# Fitting a nanobody to an enamine/imine deaminase

How does a binder grip a strand that mixes greasy side chains with charged ones? Backbone hydrogen bonds need precise alignment, hydrophobic groups need cover, and charges need water or a partner. That is the problem at this site on the enamine/imine deaminase of Mycobacteroides salmoniphilum.

Target: MVDIHYGPLWKYKGRTGYAEYVETSAVAGTLYISGQAGYSSSGELPKKDMRTQIRNTFANIARLLKAANYPTNHVIKIHIYVTDMERALEAYDEVTEGLQQWGAAPTSVMTEVSRLASPDMLCEIEAVAVR

Starting nanobody: QVQLQESGGGLVQAGGSLRLSCAASGNISSDDAMGWYRQAPGKEREFVAGIISNGIKSYADSVKGRFTISRDNAKNTVYLQMNSLKPEDTAVYYCAVYTEDGKLSEETASYWGQGTQVTVSS

Backbone model:
């Protein structure tokens, strides 16, 4: 059984933010999830809508976790790439809501980049989970 | 304002168990984080355990596997189940509540209880 030990926790707007560190032991498997973007289930990318893209990205990662048979509360690391830091910070409650629904407190970084692979992509999130 | 009242401390033999309780009253939300700290004589107050609103728990390395933090939101009460107690666990145990955003640390705790003494004899 995997053991996940959380360092000092952060909360933001009353919800889970991230942990200062996460230590894992007795790991049976590690899942690396490629960067996910905010495409809806129908394959549409909500243009100029950072909030919906973040929300969709969390949903897309959750679908991959389910398909791979990893619990969402076993996500131990995320990297968040955004094209507009101010808009991402205004929408950060979508990140903390996604983490709350996962039941997770991963290590995290959010970085502003000049562009992502598609011009309409506003965010991309990669993740690591264990079991 | 929030007021915190710890209870459940006492004298116990090494290897024994105790359960601490901390009842919070006043303007407290189920979204507020809660935690336990301890201070032995002549030492700095140190983190023991914390719990945030989604149920994620954090423990100091010295107590991991022996202590369990839990929370009853209906009673606004946080608990610390202390098993396999050792003499080095002897300390005054303090409850803390975090009502502000940020890192959960001694410096960011919004409210503190008065403490309850735990003494573990050899």
């Amino acid at each position: 059984m995997v053991d996940i030990h959380y360092g000092p926790l952060w909360k933001y707007k009353g919800r889970t933010g991230y942990a200062e560190y996460v230590e894992t032991s007795a790991v049976a498997g590690t899942l690396y999830i490629s960067g996910q973007a905010g495409y809806s289930s129908s394959g549409e990318l909500p243009k100029k809508d950072m909030r919906t893209q973040i929300r969709n990205t969390f949903a897309n990662i959750a679908r991959l976790l389910k398909a791979a048979n990893y619990p969402t509360n076993h996500v131990i690391k995320i990297h968040i790439y955004v094209t507009d830091m101010e808009r991402a910070l205004e929408a950060y409650d979508e990140v903390t809501e996604g983490l709350q629904q996962w039941g997770a407190a991963p290590t995290s970084v959010m970085t502003e980049v000049s562009r992502l692979a598609s011009p309409d992509m506003l965010c991309e999130i990669e993740a690591v989970a264990v079991r | 304002q929030v007021q915190l009242q710890e209870s459940g401390g006492g004298l116990v033999q090494a290897g024994g168990s105790l359960r601490l309780s901390c009842a919070a009253s006043g303007n407290i939300s189920s979204d507020d984080a809660m935690g336990w700290y301890r201070q032995a004589p002549g030492k700095e107050r140190e983190f023991v355990a914390g719990i945030i609103s989604n149920g994620i728990k954090s423990y100091a390395d010295s107590v991991k596997g022996r202590f369990t933090i839990s929370r009853d939101n209906a009673k606004n009460t946080v608990y610390l189940q202390m098993n396999s107690l050792k003499p080095e666990d002897t300390a005054v145990y303090y409850c803390a509540v975090y009502t502000e955003d940020g890192k959960l640390s001694e410096e960011t705790a919004s409210y503190w209880g008065q403490g309850t003494q735990v003494t573990v004899s050899s």

All structures and outcomes here are computed, and none is measured. Numbering runs sequentially along each chain, not by an antibody scheme, and residues are the nanobody's unless labelled as the target's. Each mutant is made from, and compared with, the working design, the best so far.

## p.Asn54Glu/p.Leu104Phe

Q: In CDR2, Asn54 hydrogen-bonds to target Thr16. In CDR3, Leu104 pairs backbones with target Leu9 and packs against the target's Leu9–Lys11 strand. What do an acid and an aromatic ring do here?

A: The mutant ranks far worse and has no reliable pose. Added charge or bulk may disturb the fit.

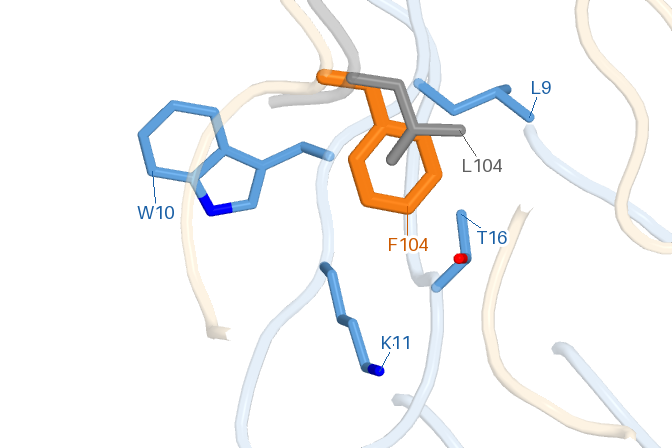
p.Leu104Phe near target Leu9, Trp10, Lys11 and Thr16, with the old side chain gray, the new one orange and the target's residues blue. Here and below, any dashes link polar atoms that lie close in one sampled model; the discussion ignores those that don't recur across predictions.

## p.Asp31Ser/p.Ser58Leu/p.Glu100Trp/p.Leu104Trp

Q: Asp31 in CDR1 grazes target Lys11, while Ser58 hydrogen-bonds to the backbone of target Tyr6 and Gly7. Glu100's backbone bonds to target Lys11, and Leu104 lies along that strand. How does a greasier surface fare?

A: It is expected to hurt badly. No dependable pose emerges, perhaps because Leu58 lacks serine's hydroxyl or the tryptophans crowd the strand.

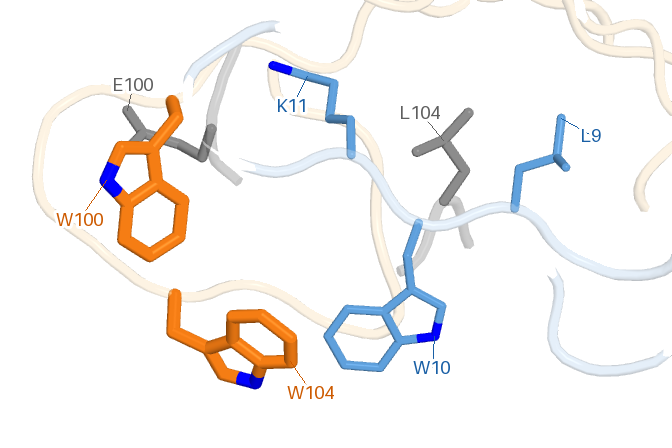
p.Leu104Trp and p.Glu100Trp, overlaid on the earlier pose, by target Leu9, Trp10 and Lys11.

## p.Ile52Val/p.Tyr98Met

Q: Ile52 rests on target Leu9 and Thr16, and Tyr98 in CDR3 brushes target Lys11. What follows from trimming both?

A: The modelled interaction gets weaker and the placement uncertain. Valine may cover target Leu9 less well, or Tyr98 may support its loop.

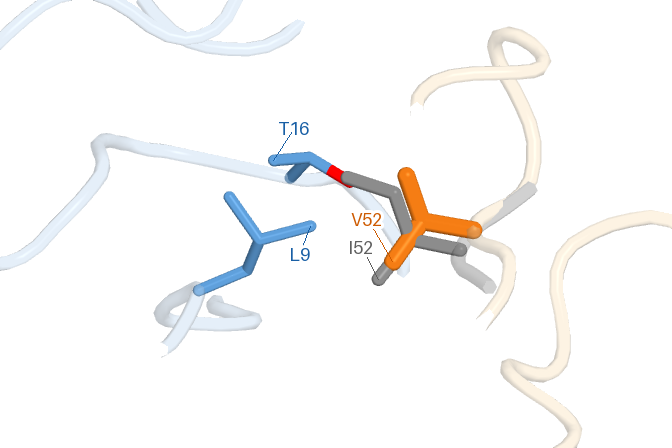
p.Ile52Val beside target Leu9 and Thr16.

## p.Ser53Leu/p.Ile56Val/p.Glu100Trp/p.Lys103Met

Q: Ser53 skims target Gly14–Thr16, and Ile56 packs on target Tyr6, Leu9 and the Gly103–Ala105 loop. Glu100 bonds to target Lys11, while Lys103 lies against target Pro8, Trp10 and Glu20. What if all four take hydrophobic replacements?

A: This mutant is predicted to bind more weakly. Without a trustworthy pose, no single change can be blamed.

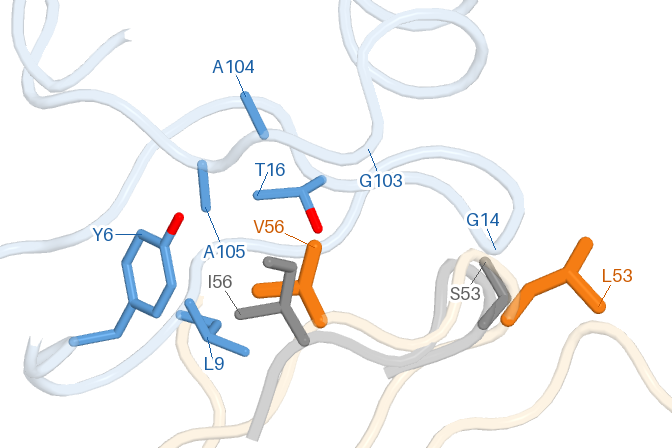
p.Ile56Val and p.Ser53Leu among target Tyr6, Leu9, Gly14, Thr16 and Gly103–Ala105.

## p.Ala33Glu/p.Ile52Leu/p.Asn54Leu/p.Lys103Ile

Q: Ala33 packs on target Lys11, Ile52 on target Leu9 and Lys103 on target Trp10; Asn54 bonds to target Thr16. How does an acid near the target lysine fare alongside three aliphatic replacements?

A: The ranking is much worse, with no settled pose. Glutamate may not fit alanine's space, and Leu54 cannot make asparagine's side-chain hydrogen bond.

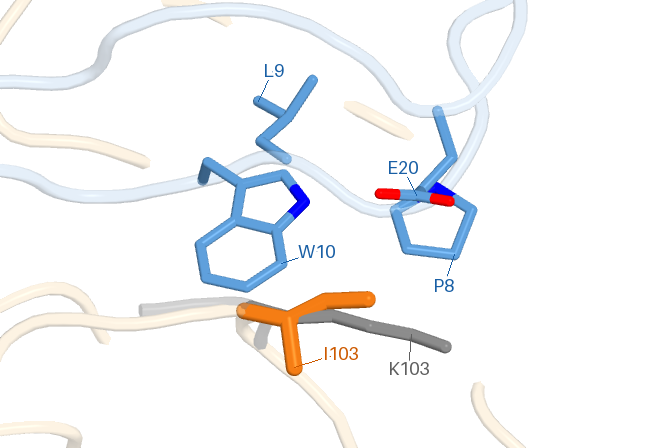
p.Lys103Ile near target Pro8, Leu9, Trp10 and Glu20.

## p.Ile52Leu/p.Asn54Arg

Q: Ile52 covers target Leu9, and Asn54 sits against target Thr16, Gln100 and Gly103. What do shifted branching and a long cation bring?

A: They are expected to hurt, and the docking is unresolved. Arginine may be repelled by target Arg15, or leucine may pack differently.

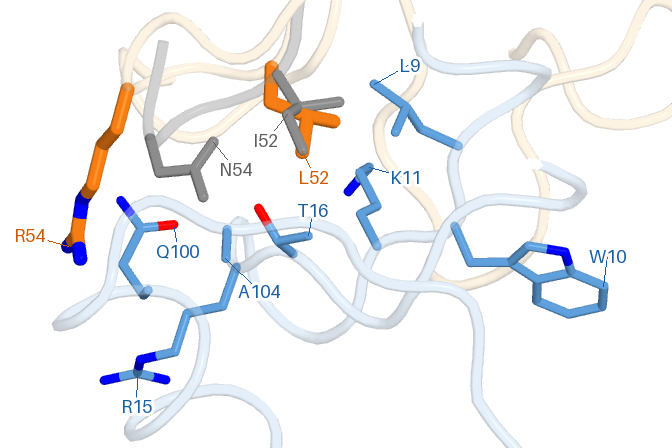
p.Asn54Arg and p.Ile52Leu near target Leu9, Arg15, Thr16 and Gln100.

## p.Asn54Pro/p.Leu104Ile

Q: Asn54 bonds to target Thr16, and Leu104 pairs with target Leu9. What happens with more constrained residues?

A: Predicted binding is weaker, without a clear pose. Every replacement at either position has accompanied a loss, suggesting a specific fit, though none is tested alone.

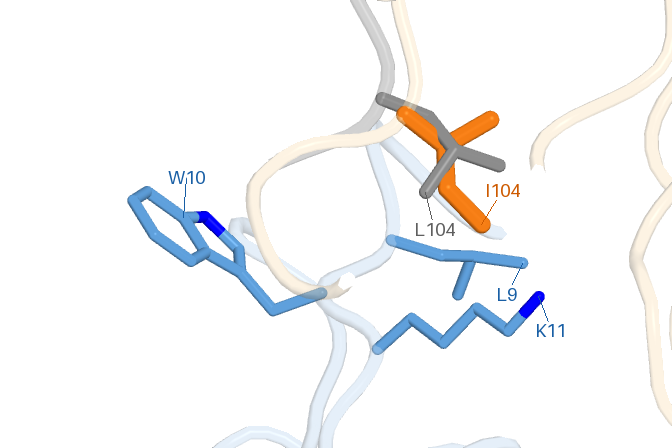
p.Leu104Ile against target Leu9, Trp10 and Lys11.

## p.Ile56Tyr/p.Lys57Trp

Q: Ile56 nestles among target Tyr6, Leu9 and Gly103–Ala105, while Lys57 only grazes the first two. How do adjacent aromatics fare?

A: The modelled interaction gets much weaker, and no convincing pose remains. The rings may be hard to accommodate with CDR2 otherwise unchanged.

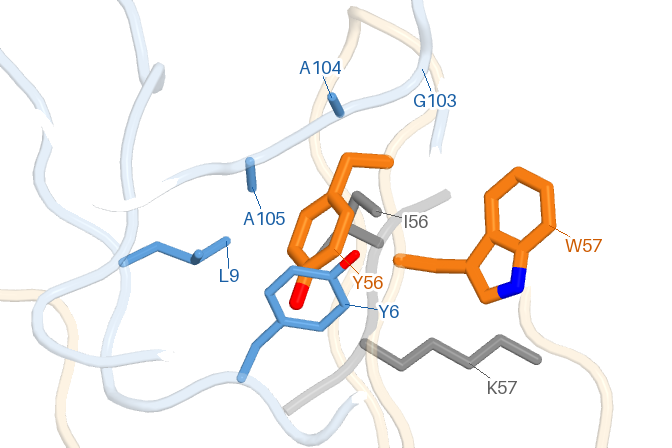
p.Ile56Tyr and p.Lys57Trp by target Tyr6, Leu9 and Gly103–Ala105.

## p.Tyr59Thr/p.Glu107Lys

Q: Tyr59 in CDR2 lightly touches target His5 and Tyr6; Glu107 in CDR3 has no lasting contact. What comes of shrinking one and reversing the other's charge?

A: The mutant ranks better and becomes the working design. Thr59 touches the same residues lightly and Lys107 stays clear, so the contacts do not explain the gain.

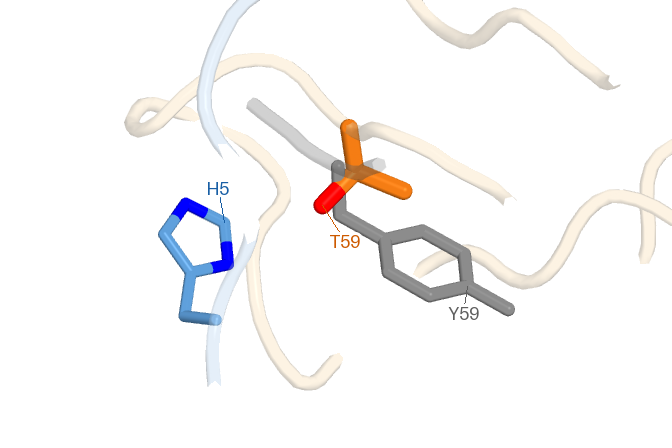
p.Tyr59Thr beside target His5.

## p.Tyr98Lys/p.Gly102Thr

Q: Tyr98 grazes target Lys11, whose backbone pairs with Gly102. What do a cation and a branched residue do?

A: Much weaker binding is predicted, with no firm placement. Lys98 may repel target Lys11, or threonine's branching may distort the pairing.

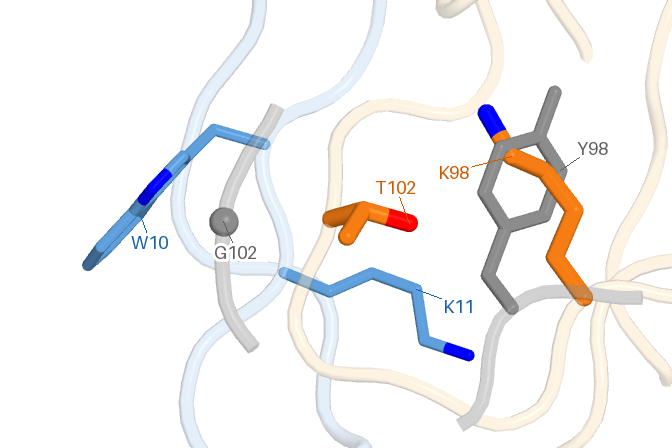
p.Gly102Thr and p.Tyr98Lys near target Trp10 and Lys11.

## p.Gly102Glu/p.Lys103Leu

Q: Gly102 pairs with target Lys11, and Lys103 now packs on target Trp10 and Glu20. What if they become acidic and hydrophobic, respectively?

A: The modelled interaction gets stronger, and both changes enter the working design. Glu102 keeps the backbone bond, and Leu103 adds target Pro8 to lysine's contacts, plausibly because leucine suits the proline and tryptophan rings. Ile52 trades target Thr16 for target Lys11 and Arg15, while Ser58 and framework Asp61 lose hydrogen bonds to target Tyr6 and His5, respectively. Neither change can claim sole credit.

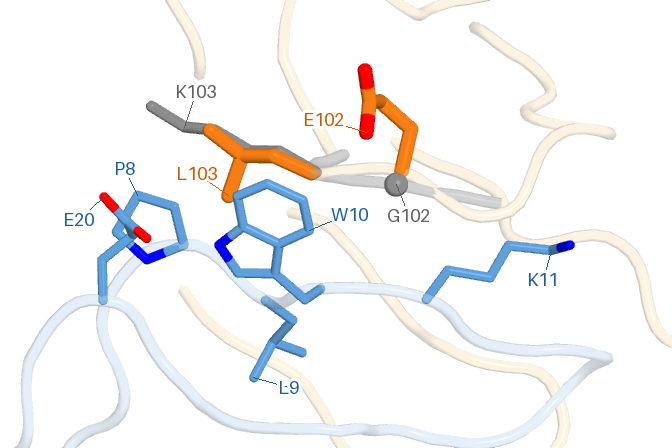
p.Lys103Leu and p.Gly102Glu along target Pro8–Lys11 and Glu20.

## p.Ile56Tyr/p.Glu102Gly

Q: Ile56 packs on target Tyr6, Leu9 and Ala105, and Glu102 pairs with target Lys11. How does tyrosine fare with glycine restored?

A: It ranks far worse and lacks a credible pose. Glycine has supported this pairing before, so tyrosine in these surroundings is the likelier cause.

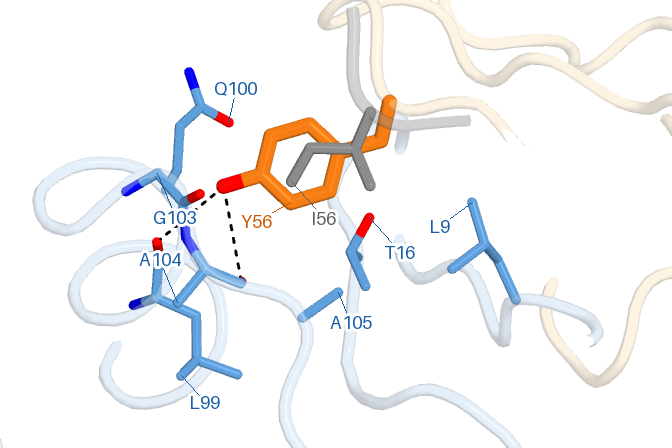
p.Ile56Tyr near target Leu9, Thr16, Leu99, Gln100 and Gly103–Ala105.

## p.Gly55Arg/p.Ile56Tyr/p.Glu102Gly/p.Ala109Val

Q: Ile56 again starts against target Tyr6, Leu9 and Ala105, and Glu102 against target Lys11. Gly55 in CDR2 and Ala109 in CDR3 make no steady contact. What if they are replaced too?

A: This mutant is predicted to bind more tightly and becomes the working design. Arg55 hydrogen-bonds to the backbone of target Gln100, in a helix, and Tyr56 packs on a different patch, target Arg15 and Thr16. Gly102 keeps the pairing, though Ser53 loses a bond to target Gly14.

Only Arg55 and Val109 distinguish this from the previous mutant. Since Val109 makes no steady contact, Arg55 is the likelier rescuer, perhaps repositioning CDR2 so that the ring fits.

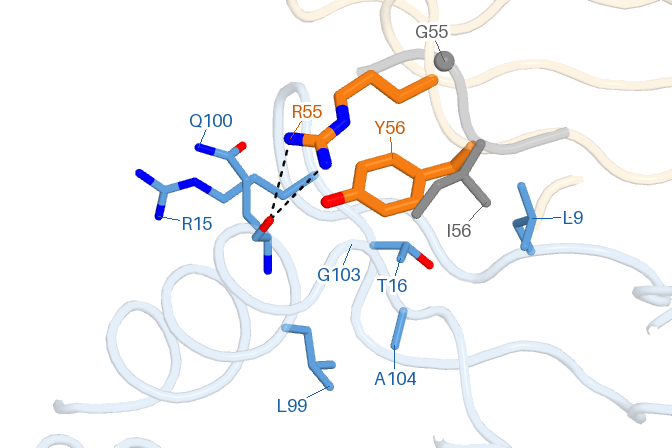
p.Ile56Tyr and p.Gly55Arg near target Leu9, Arg15, Thr16 and Gln100.

## p.Asp31Pro/p.Arg55Gln/p.Lys57Leu/p.Tyr98Phe

Q: Asp31 now bonds through its backbone to target Lys11 and packs on target Lys13; Arg55 bonds to target Gln100. Lys57 grazes target Tyr6 and Leu9, and Tyr98 target Lys11. How do less polar replacements fare?

A: They are expected to hurt greatly, and the pose becomes unreliable. Proline may bend CDR1, or glutamine may lack arginine's reach.

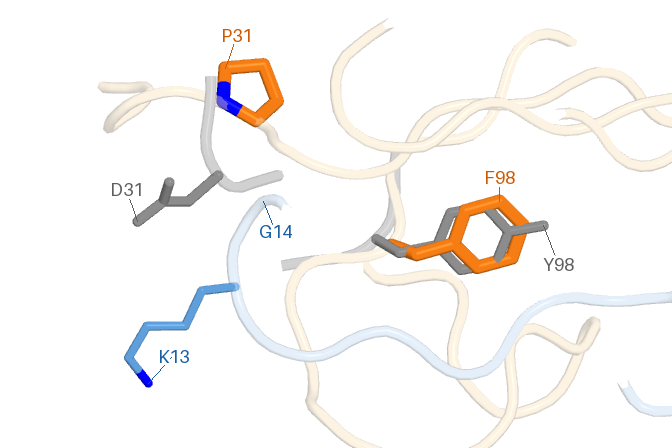
p.Asp31Pro and p.Tyr98Phe, overlaid on the earlier pose, with target Lys13 and Gly14.

## p.Thr59Val/p.Asp101Ser

Q: Thr59's backbone now bonds to target His5. Asp101 in CDR3 packs on target Tyr12, forms salt bridges with target Lys11 and Lys13, and bonds to the latter's backbone. What if a hydroxyl and a charge go?

A: The modelled interaction gets far weaker, with no assured pose. Valine could keep a backbone bond, whereas serine cannot form salt bridges, making Asp101 the likelier loss.

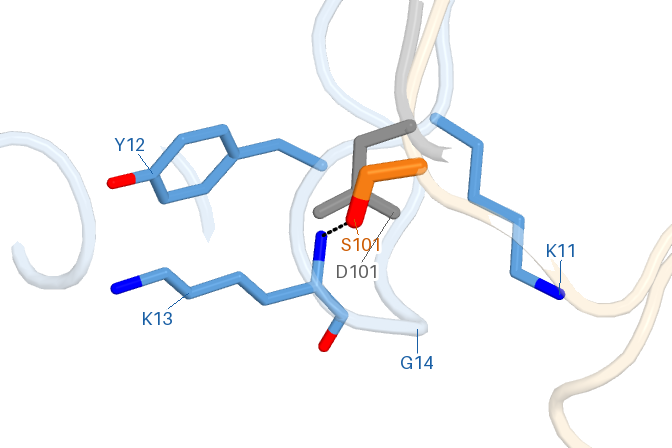
p.Asp101Ser beside target Lys11, Tyr12, Lys13 and Gly14.

## What this target wants

The best design carries p.Gly55Arg/p.Ile56Tyr/p.Tyr59Thr/p.Lys103Leu/p.Glu107Lys/p.Ala109Val. It ranks far better than the start, and its predicted interface is confident.

Final nanobody: QVQLQESGGGLVQAGGSLRLSCAASGNISSDDAMGWYRQAPGKEREFVAGIISNRYKSTADSVKGRFTISRDNAKNTVYLQMNSLKPEDTAVYYCAVYTEDGLLSEKTVSYWGQGTQVTVSS

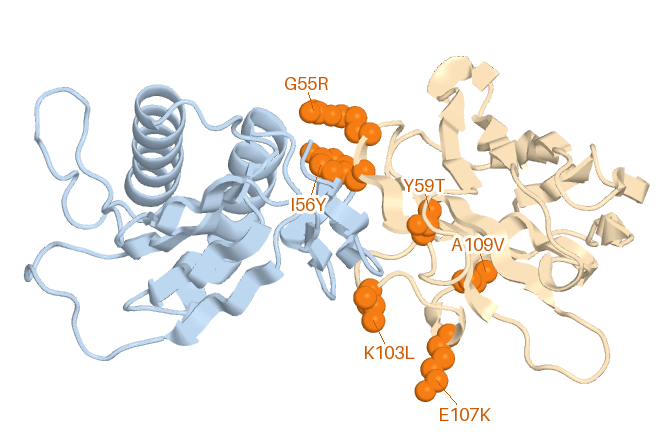
The final complex, with the target pale blue, the nanobody pale orange and side chains that differ from the start as orange spheres.

The predictions favor a CDR3 that pairs backbones with target Lys11 and Leu9, using glycine or glutamate at 102 and leucine at 104. They also favor an acid at 101 for the target's lysines and leucine at 103 against target Pro8.

Around this core, they favor small Ala33 beside target Lys11, hydrophobic Ile52 over target Leu9, asparagine at 54 and Ser58's hydroxyl near target Gly7. Tyr56 is favored only in the design that also has Arg55 and Val109. At the edge, Thr59 and Asp61 bond to target His5, and framework Lys64 forms a salt bridge with target Glu23.

The predictions discourage aromatics at 104, tryptophan at 100, crowding at 33 or 58, and losing the charge at 101. Each warning rests on combined changes, so it is an inference about that position.